Designing a nanobody against a Hymenobacter ASCH domain-containing protein

Target: MNSLDKVRSWVEMGKQIGKAVRCERGEQPAWLSVGIQKWEGTYKLYISEIREADMTAEKFIRNDLLSYASFEKLLDAYPGQTVPIEELAPLKGQRLFNPRFKDYLYE

Starting nanobody, numbered sequentially along its chain: DVQLQESGGGLVQAGGSLRLSCAASGSGPFGIATGWWRQAPGKEREFVARIFLNDFTELADSVKGRFTISIDSAENTLALQMNRLKPEDTAVYYCFALFLKGYWGQGTQVTVSS

Co-folded model of the target and the binder:
Amino acid sequence: MNSLDKVRSWVEMGKQIGKAVRCERGEQPAWLSVGIQKWEGTYKLYISEIREADMTAEKFIRNDLLSYASFEKLLDAYPGQTVPIEELAPLKGQRLFNPRFKDYLYE
Amino acid sequence: DVQLQESGGGLVQAGGSLRLSCAASGSGPFGIATGWWRQAPGKEREFVARIFLNDFTELADSVKGRFTISIDSAENTLALQMNRLKPEDTAVYYCFALFLKGYWGQGTQVTVSS
């Protein structure tokens, strides 16, 4: 568990931080993923949830890439219940999202 | 957009080894899950192996103990080490990455002769 100050420091350095957890979603395992990165002056938040069986069909429960003007605005929007922001850490050689992509809301 | 390119396929005798690589365009899109599927002539595409964020891996039963999936330390590449290859492993191998949306590579042929 990281302090919020440490999380803020990583984000302000431009590191991509995130976490993915495997959870039960009805009958099948699902993956919930959250990532944050500061990129070119904006604060990007990526949230996705998808069942393992649905990945190649791209049938998401949630798949959103959103931009915010400040870390504080991102915090206001952060979906804190399942993956607390303090659990996010720099990713080891992997990435959850490309910060150059435009904002996206999955329907 | 994102493009995936497989390499490392070829012809090998049964019992041999091959190492496949999958490179992504740009900044390396190995997101929630990345992995390998394969398709033999006249068959449907089937799961081979995948790696999730935090290094959790899954392999199809038919390749367990023979294949290993990893992210290459040379960065931005997904690797599939295939050992003790059998003729039934003959297929086109496709890289798949789930990174905002799904991306498939063009495929690389693996042919295992008896």

All structures and binding outcomes here were computed rather than measured.

1. The first design made G31D in CDR1, with F56V and E58I in CDR2. G31 had formed a backbone hydrogen bond with target R95, F56 had rested on target W31, and binder E58 had sat near the like-charged target E52. The predicted outcome was a large loss of affinity. No reliable pose emerged, leaving the cause open.

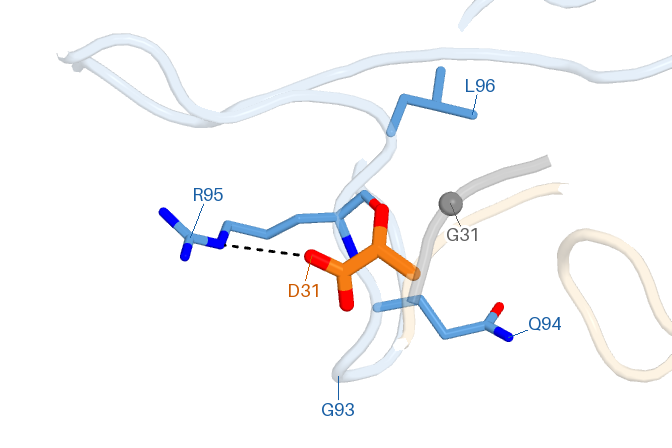
G31D near target Q94, R95 and L96, with the old side chain gray, the new one orange and target residues blue. Throughout, dashed lines are the polar contacts of just the one model drawn; only those that persist from model to model count as bonds in the text.

2. Next, the starting nanobody received G31R, R50H and D55N. Besides G31's backbone bond, these positions had supplied R50's salt bridge to target E52 and D55's faint contact with target Q94. The model expected binding to fall sharply. It could not place the binder confidently, though arginine beside target R95 might have been repelled.

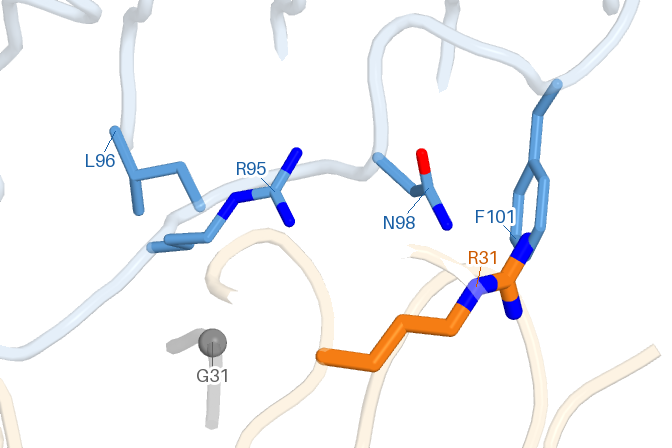
G31R, laid onto the earlier pose, near target R95, L96 and N98.

3. This design combined G28D and I32N in CDR1 with F96Y in CDR3. G28 had grazed target R95, I32 had touched target Y46, and F96 had covered target M55 and T56. The computed call was that binding was far down. The pose was uncertain, but polar asparagine plausibly suited a greasy site poorly.

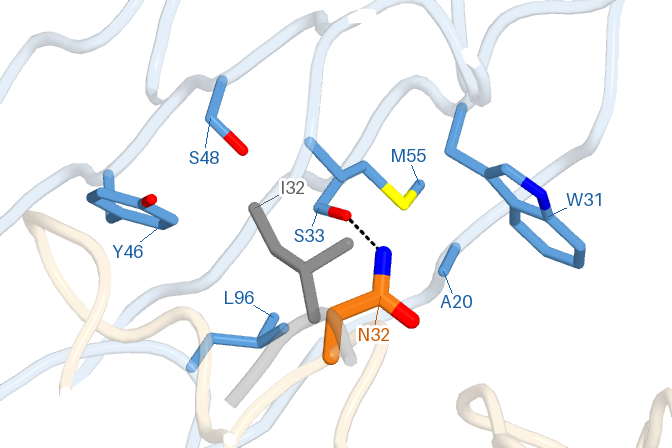
I32N among target W31, Y46, M55 and L96.

4. Both L100M and G102S lay in CDR3. L100 had contacted target Y46 and F101, with a backbone bond to N63, while G102's backbone had bonded to target E58. As I read the prediction, this was a large gain for binding. M100 kept those contacts and added target L65, F97 and N98, probably because flexible methionine reached further along the nonpolar surface. S102 added a hydrogen bond to target E58. Either change could have driven the gain, and both entered the incumbent, the best design so far.

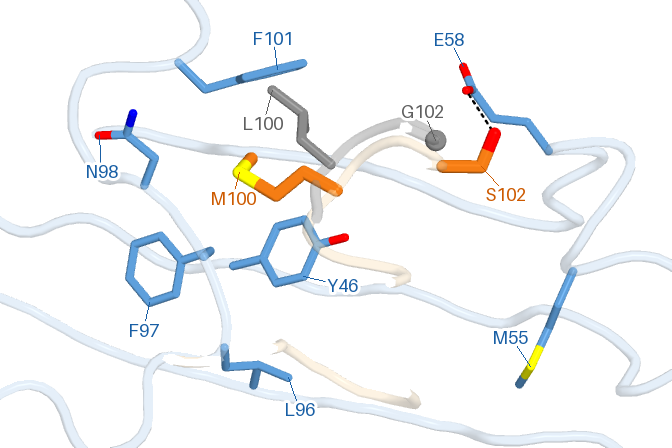
L100M and G102S with target Y46, E58, F97 and F101.

5. The incumbent was given P29L, F99W and M100T. P29 had touched target Q94 and R95, F99 had lain along target R95 to N98, and M100 had held its broad patch. The predicted result was a steep drop in affinity. W99 gained hydrogen bonds to the target backbone, but L29 lost target Q94 and T100 lost target L65, N98 and F101. Short, branched threonine probably could not fill methionine's space.

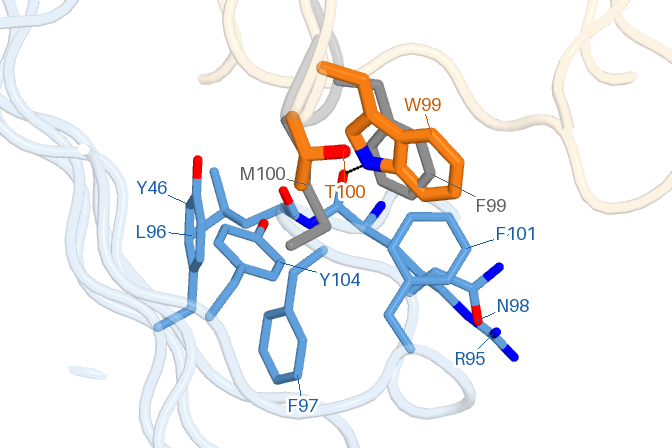
M100T and F99W beside target Y46, R95, F97 and F101.

6. Then came F52Q, N54G and L98G. F52 had packed against target W31, E52 and M55, N54 against target W31, and L98 against target I50, M55 and F60. The model expected much weaker binding and found no dependable pose. Removing two large hydrophobic side chains together may have left too little to seat the binder.

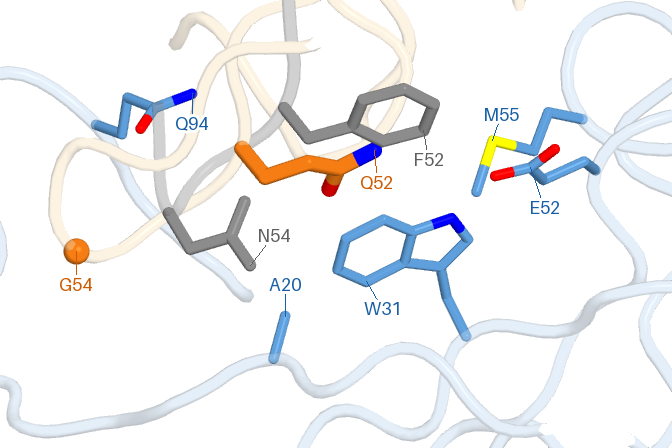
F52Q and N54G near target W31, E52 and M55.

7. F96M and L98F changed two CDR3 residues that shared target M55, with F96 also covering target T56 and L98 reaching target I50 and F60. The modelled call had binding down. F98 kept leucine's partners, but M96 only brushed target T56, and binder R50's salt bridge disappeared. Methionine may have been a poor substitute for a flat ring.

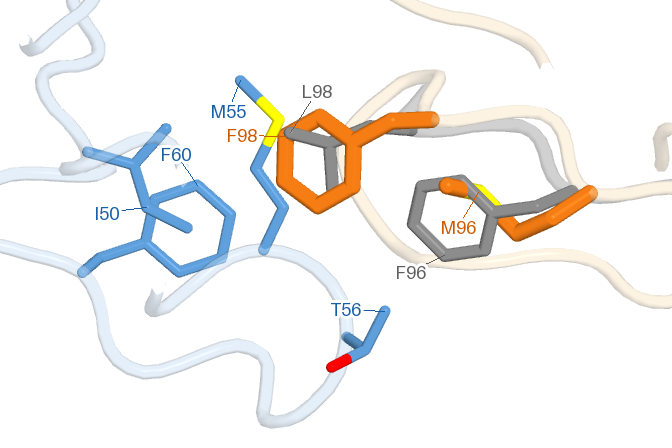
L98F and F96M against target I50, M55, T56 and F60.

8. This design made S27Y, I32Y and F52Q. In the incumbent, S27 had skimmed target R95, I32 had contacted target S33 and L96, and F52 had spanned target W31, E52 and M55. I read the prediction as a loss for binding. Y27 gained packing around target R95 and Y32 kept isoleucine's partners, but Q52 held only target W31. The missing phenylalanine ring perhaps outweighed the additions.

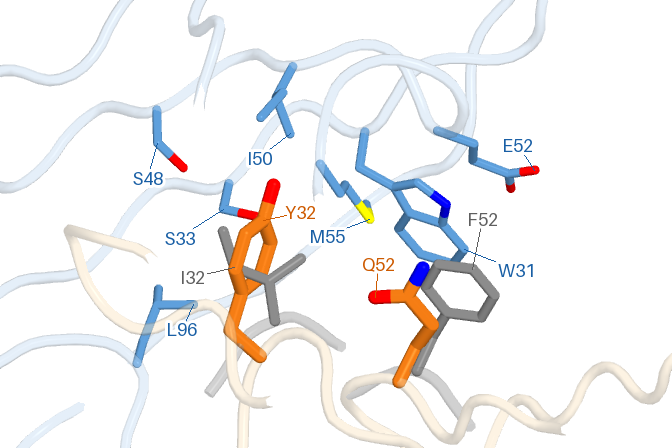
I32Y and F52Q near target W31, S33, M55 and L96.

9. L53T and L98Y replaced two leucines, the first touching target A20 and Q94, the second target I50, M55 and F60. The predicted outcome was reduced affinity. Y98 kept the same partners, T53 shifted to target W31, and binder F52 lost target M55. Threonine may have been too short, or tyrosine bulky enough to displace its neighbours.

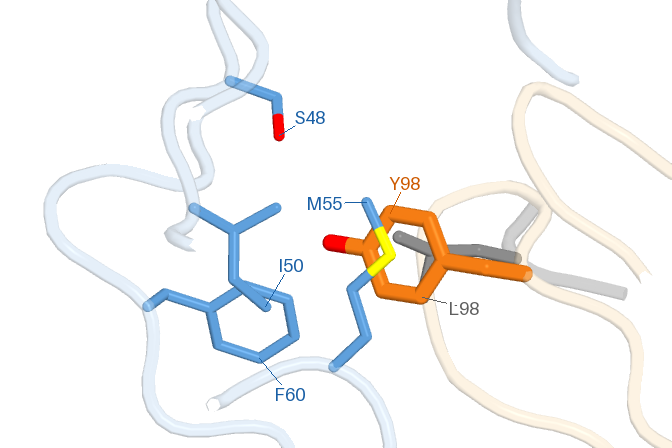
L98Y beside target I50, M55 and F60.

10. The next pair was F56Y and F99L. F56 had leaned on target R22 and W31, and F99 on target R95 to N98. The model expected binding to hold about level. Y56 kept both partners and L99 gave up only target N98, suggesting that both sites tolerated conservative swaps. The incumbent stayed.

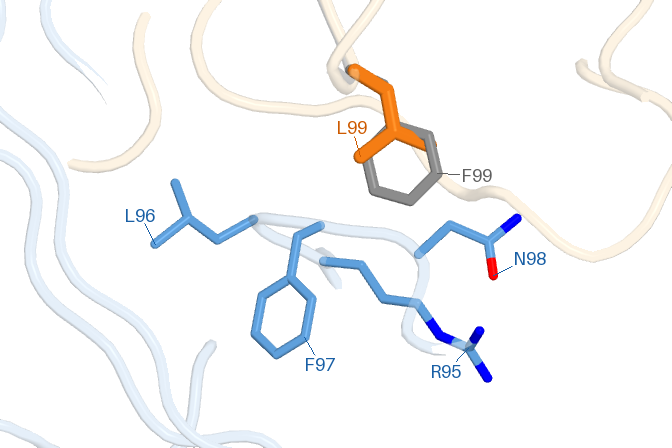
F99L along target R95, L96, F97 and N98.

11. In CDR1, F30Q and I32L altered a backbone bond partner of target Q94 and an isoleucine touching target S33 and L96. Here the computed call was that binding was up. Q30 had no stable contact, while L32 moved onto target W31 and M55. Leucine's different branching may have fitted that hydrophobic pair better, though its effect was not isolated. Both changes joined the incumbent.

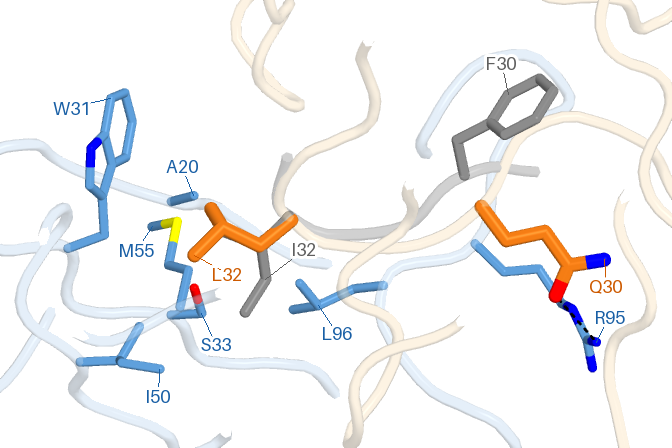
I32L and F30Q near target W31, M55 and R95.

12. This design made L32F and R50N. L32 had rested on target W31 and M55, and R50 had packed and paired with target E52. To my eye, the prediction was a heavy loss for binding. F32 added target A20 and L96, but N50 fell out of contact and binder G31 lost its backbone bond to target R95. The larger ring may have pushed CDR1 out of position, while asparagine probably left a gap.

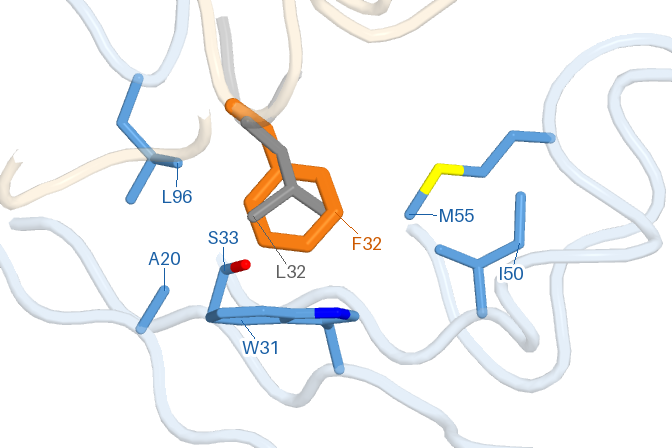
L32F among target A20, W31, M55 and L96.

13. G31E, L53M and L98E came together. G31 had bonded to target R95, L53 had nestled among target A20, L91, Q94 and L96, and L98 had met target I50, M55 and F60. The predicted outcome was far lower affinity, without a trustworthy pose. Burying glutamate at 98 was probably costly, and a side chain at 31 may have disturbed the backbone pairing.

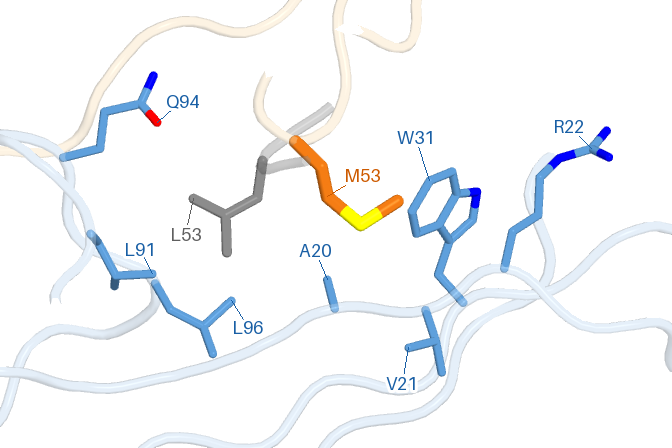
L53M, laid onto the earlier pose, near target A20, L91, Q94 and L96.

14. The changes here were R50Y, L98W and F99V. R50 had paired with target E52, L98 had filled the patch at target I50, and F99 had followed the target's R95 loop. The model expected binding to fall a long way. With no settled pose, I could only suspect that tryptophan was too large or valine too small.

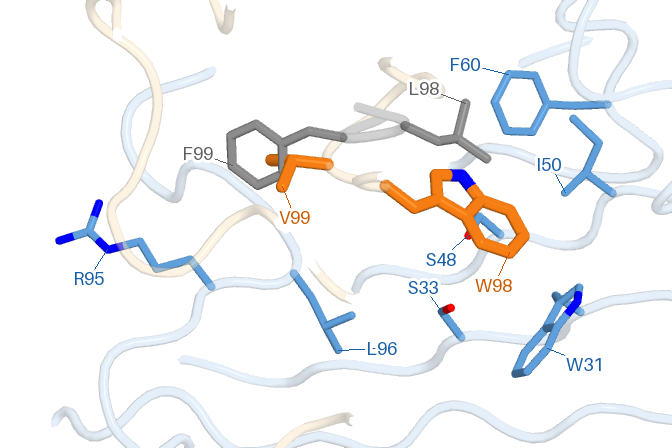
L98W and F99V near target I50, F60, R95 and L96.

15. L32A and F96V shrank the residues that had covered target W31 and M55, and target M55 and T56, respectively. The modelled call put binding far down. A32 only grazed target S33 and L96, V96 lost steady contact, and binder W104 lost target T56. The smaller side chains probably left the surface around target M55 underpacked.

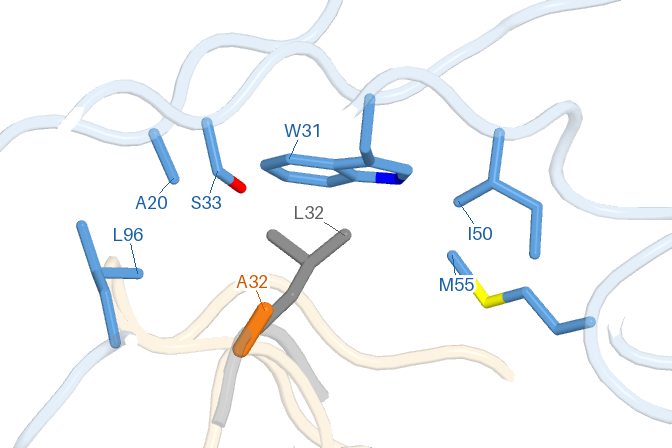
L32A near target W31, S33, M55 and L96.

16. This design combined G28V, R50Y and F56Y. G28 had lacked a stable contact, R50 had formed its salt bridge to target E52, and F56 had touched target R22 and W31. The way I see the prediction, it was a gain for binding. V28 brushed target Q94, Y56 kept its partners, and Y50 traded the salt bridge for packing on target M55. That packing may have helped, which would point to the other changes in design 14 as the trouble there. All three changes were kept.

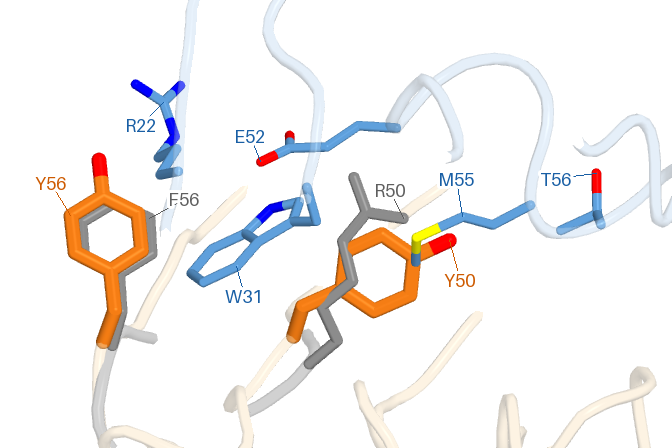
F56Y and R50Y with target R22, W31, E52 and M55.

Design 16 was the best overall, with a confidently modelled interface and far stronger predicted binding than the start. It carried G28V, F30Q, I32L, R50Y, F56Y, L100M and G102S.

Final sequence: DVQLQESGGGLVQAGGSLRLSCAASGSVPQGLATGWWRQAPGKEREFVAYIFLNDYTELADSVKGRFTISIDSAENTLALQMNRLKPEDTAVYYCFALFMKSYWGQGTQVTVSS

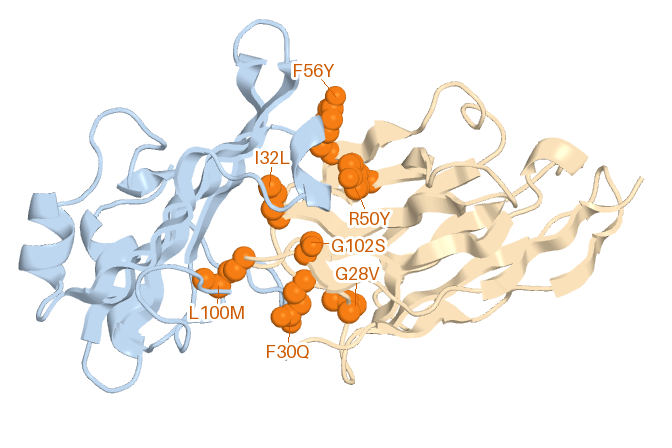
The final complex, with the target pale blue, the binder pale orange and side chains that differ from the start as orange spheres.

Since changes always came in groups, the preferences at single positions are inferences. The predictions favor hydrophobic cover around target W31, M55 and T56, supplied by binder L32, rings at 50, 52, 56 and 96, and framework W37 and W104. They favor leucine at 53 near target A20 and L96, and at 98 against target I50, M55 and F60. Binder position 99 appears to accept phenylalanine or leucine, while 100 suits a long, flexible methionine reaching target Y46, L65 and F101.

The favored polar contacts are backbone bonds from G31 to target R95 and from M100 to target N63, plus S102's bonds to target E58. The salt bridge to target E52 looks dispensable when packing replaces it. The predictions argue against charge at binder positions 31 and 98, aromatic bulk at 32 and 98, and small or polar replacements at 32, 52, 53, 96 and 100.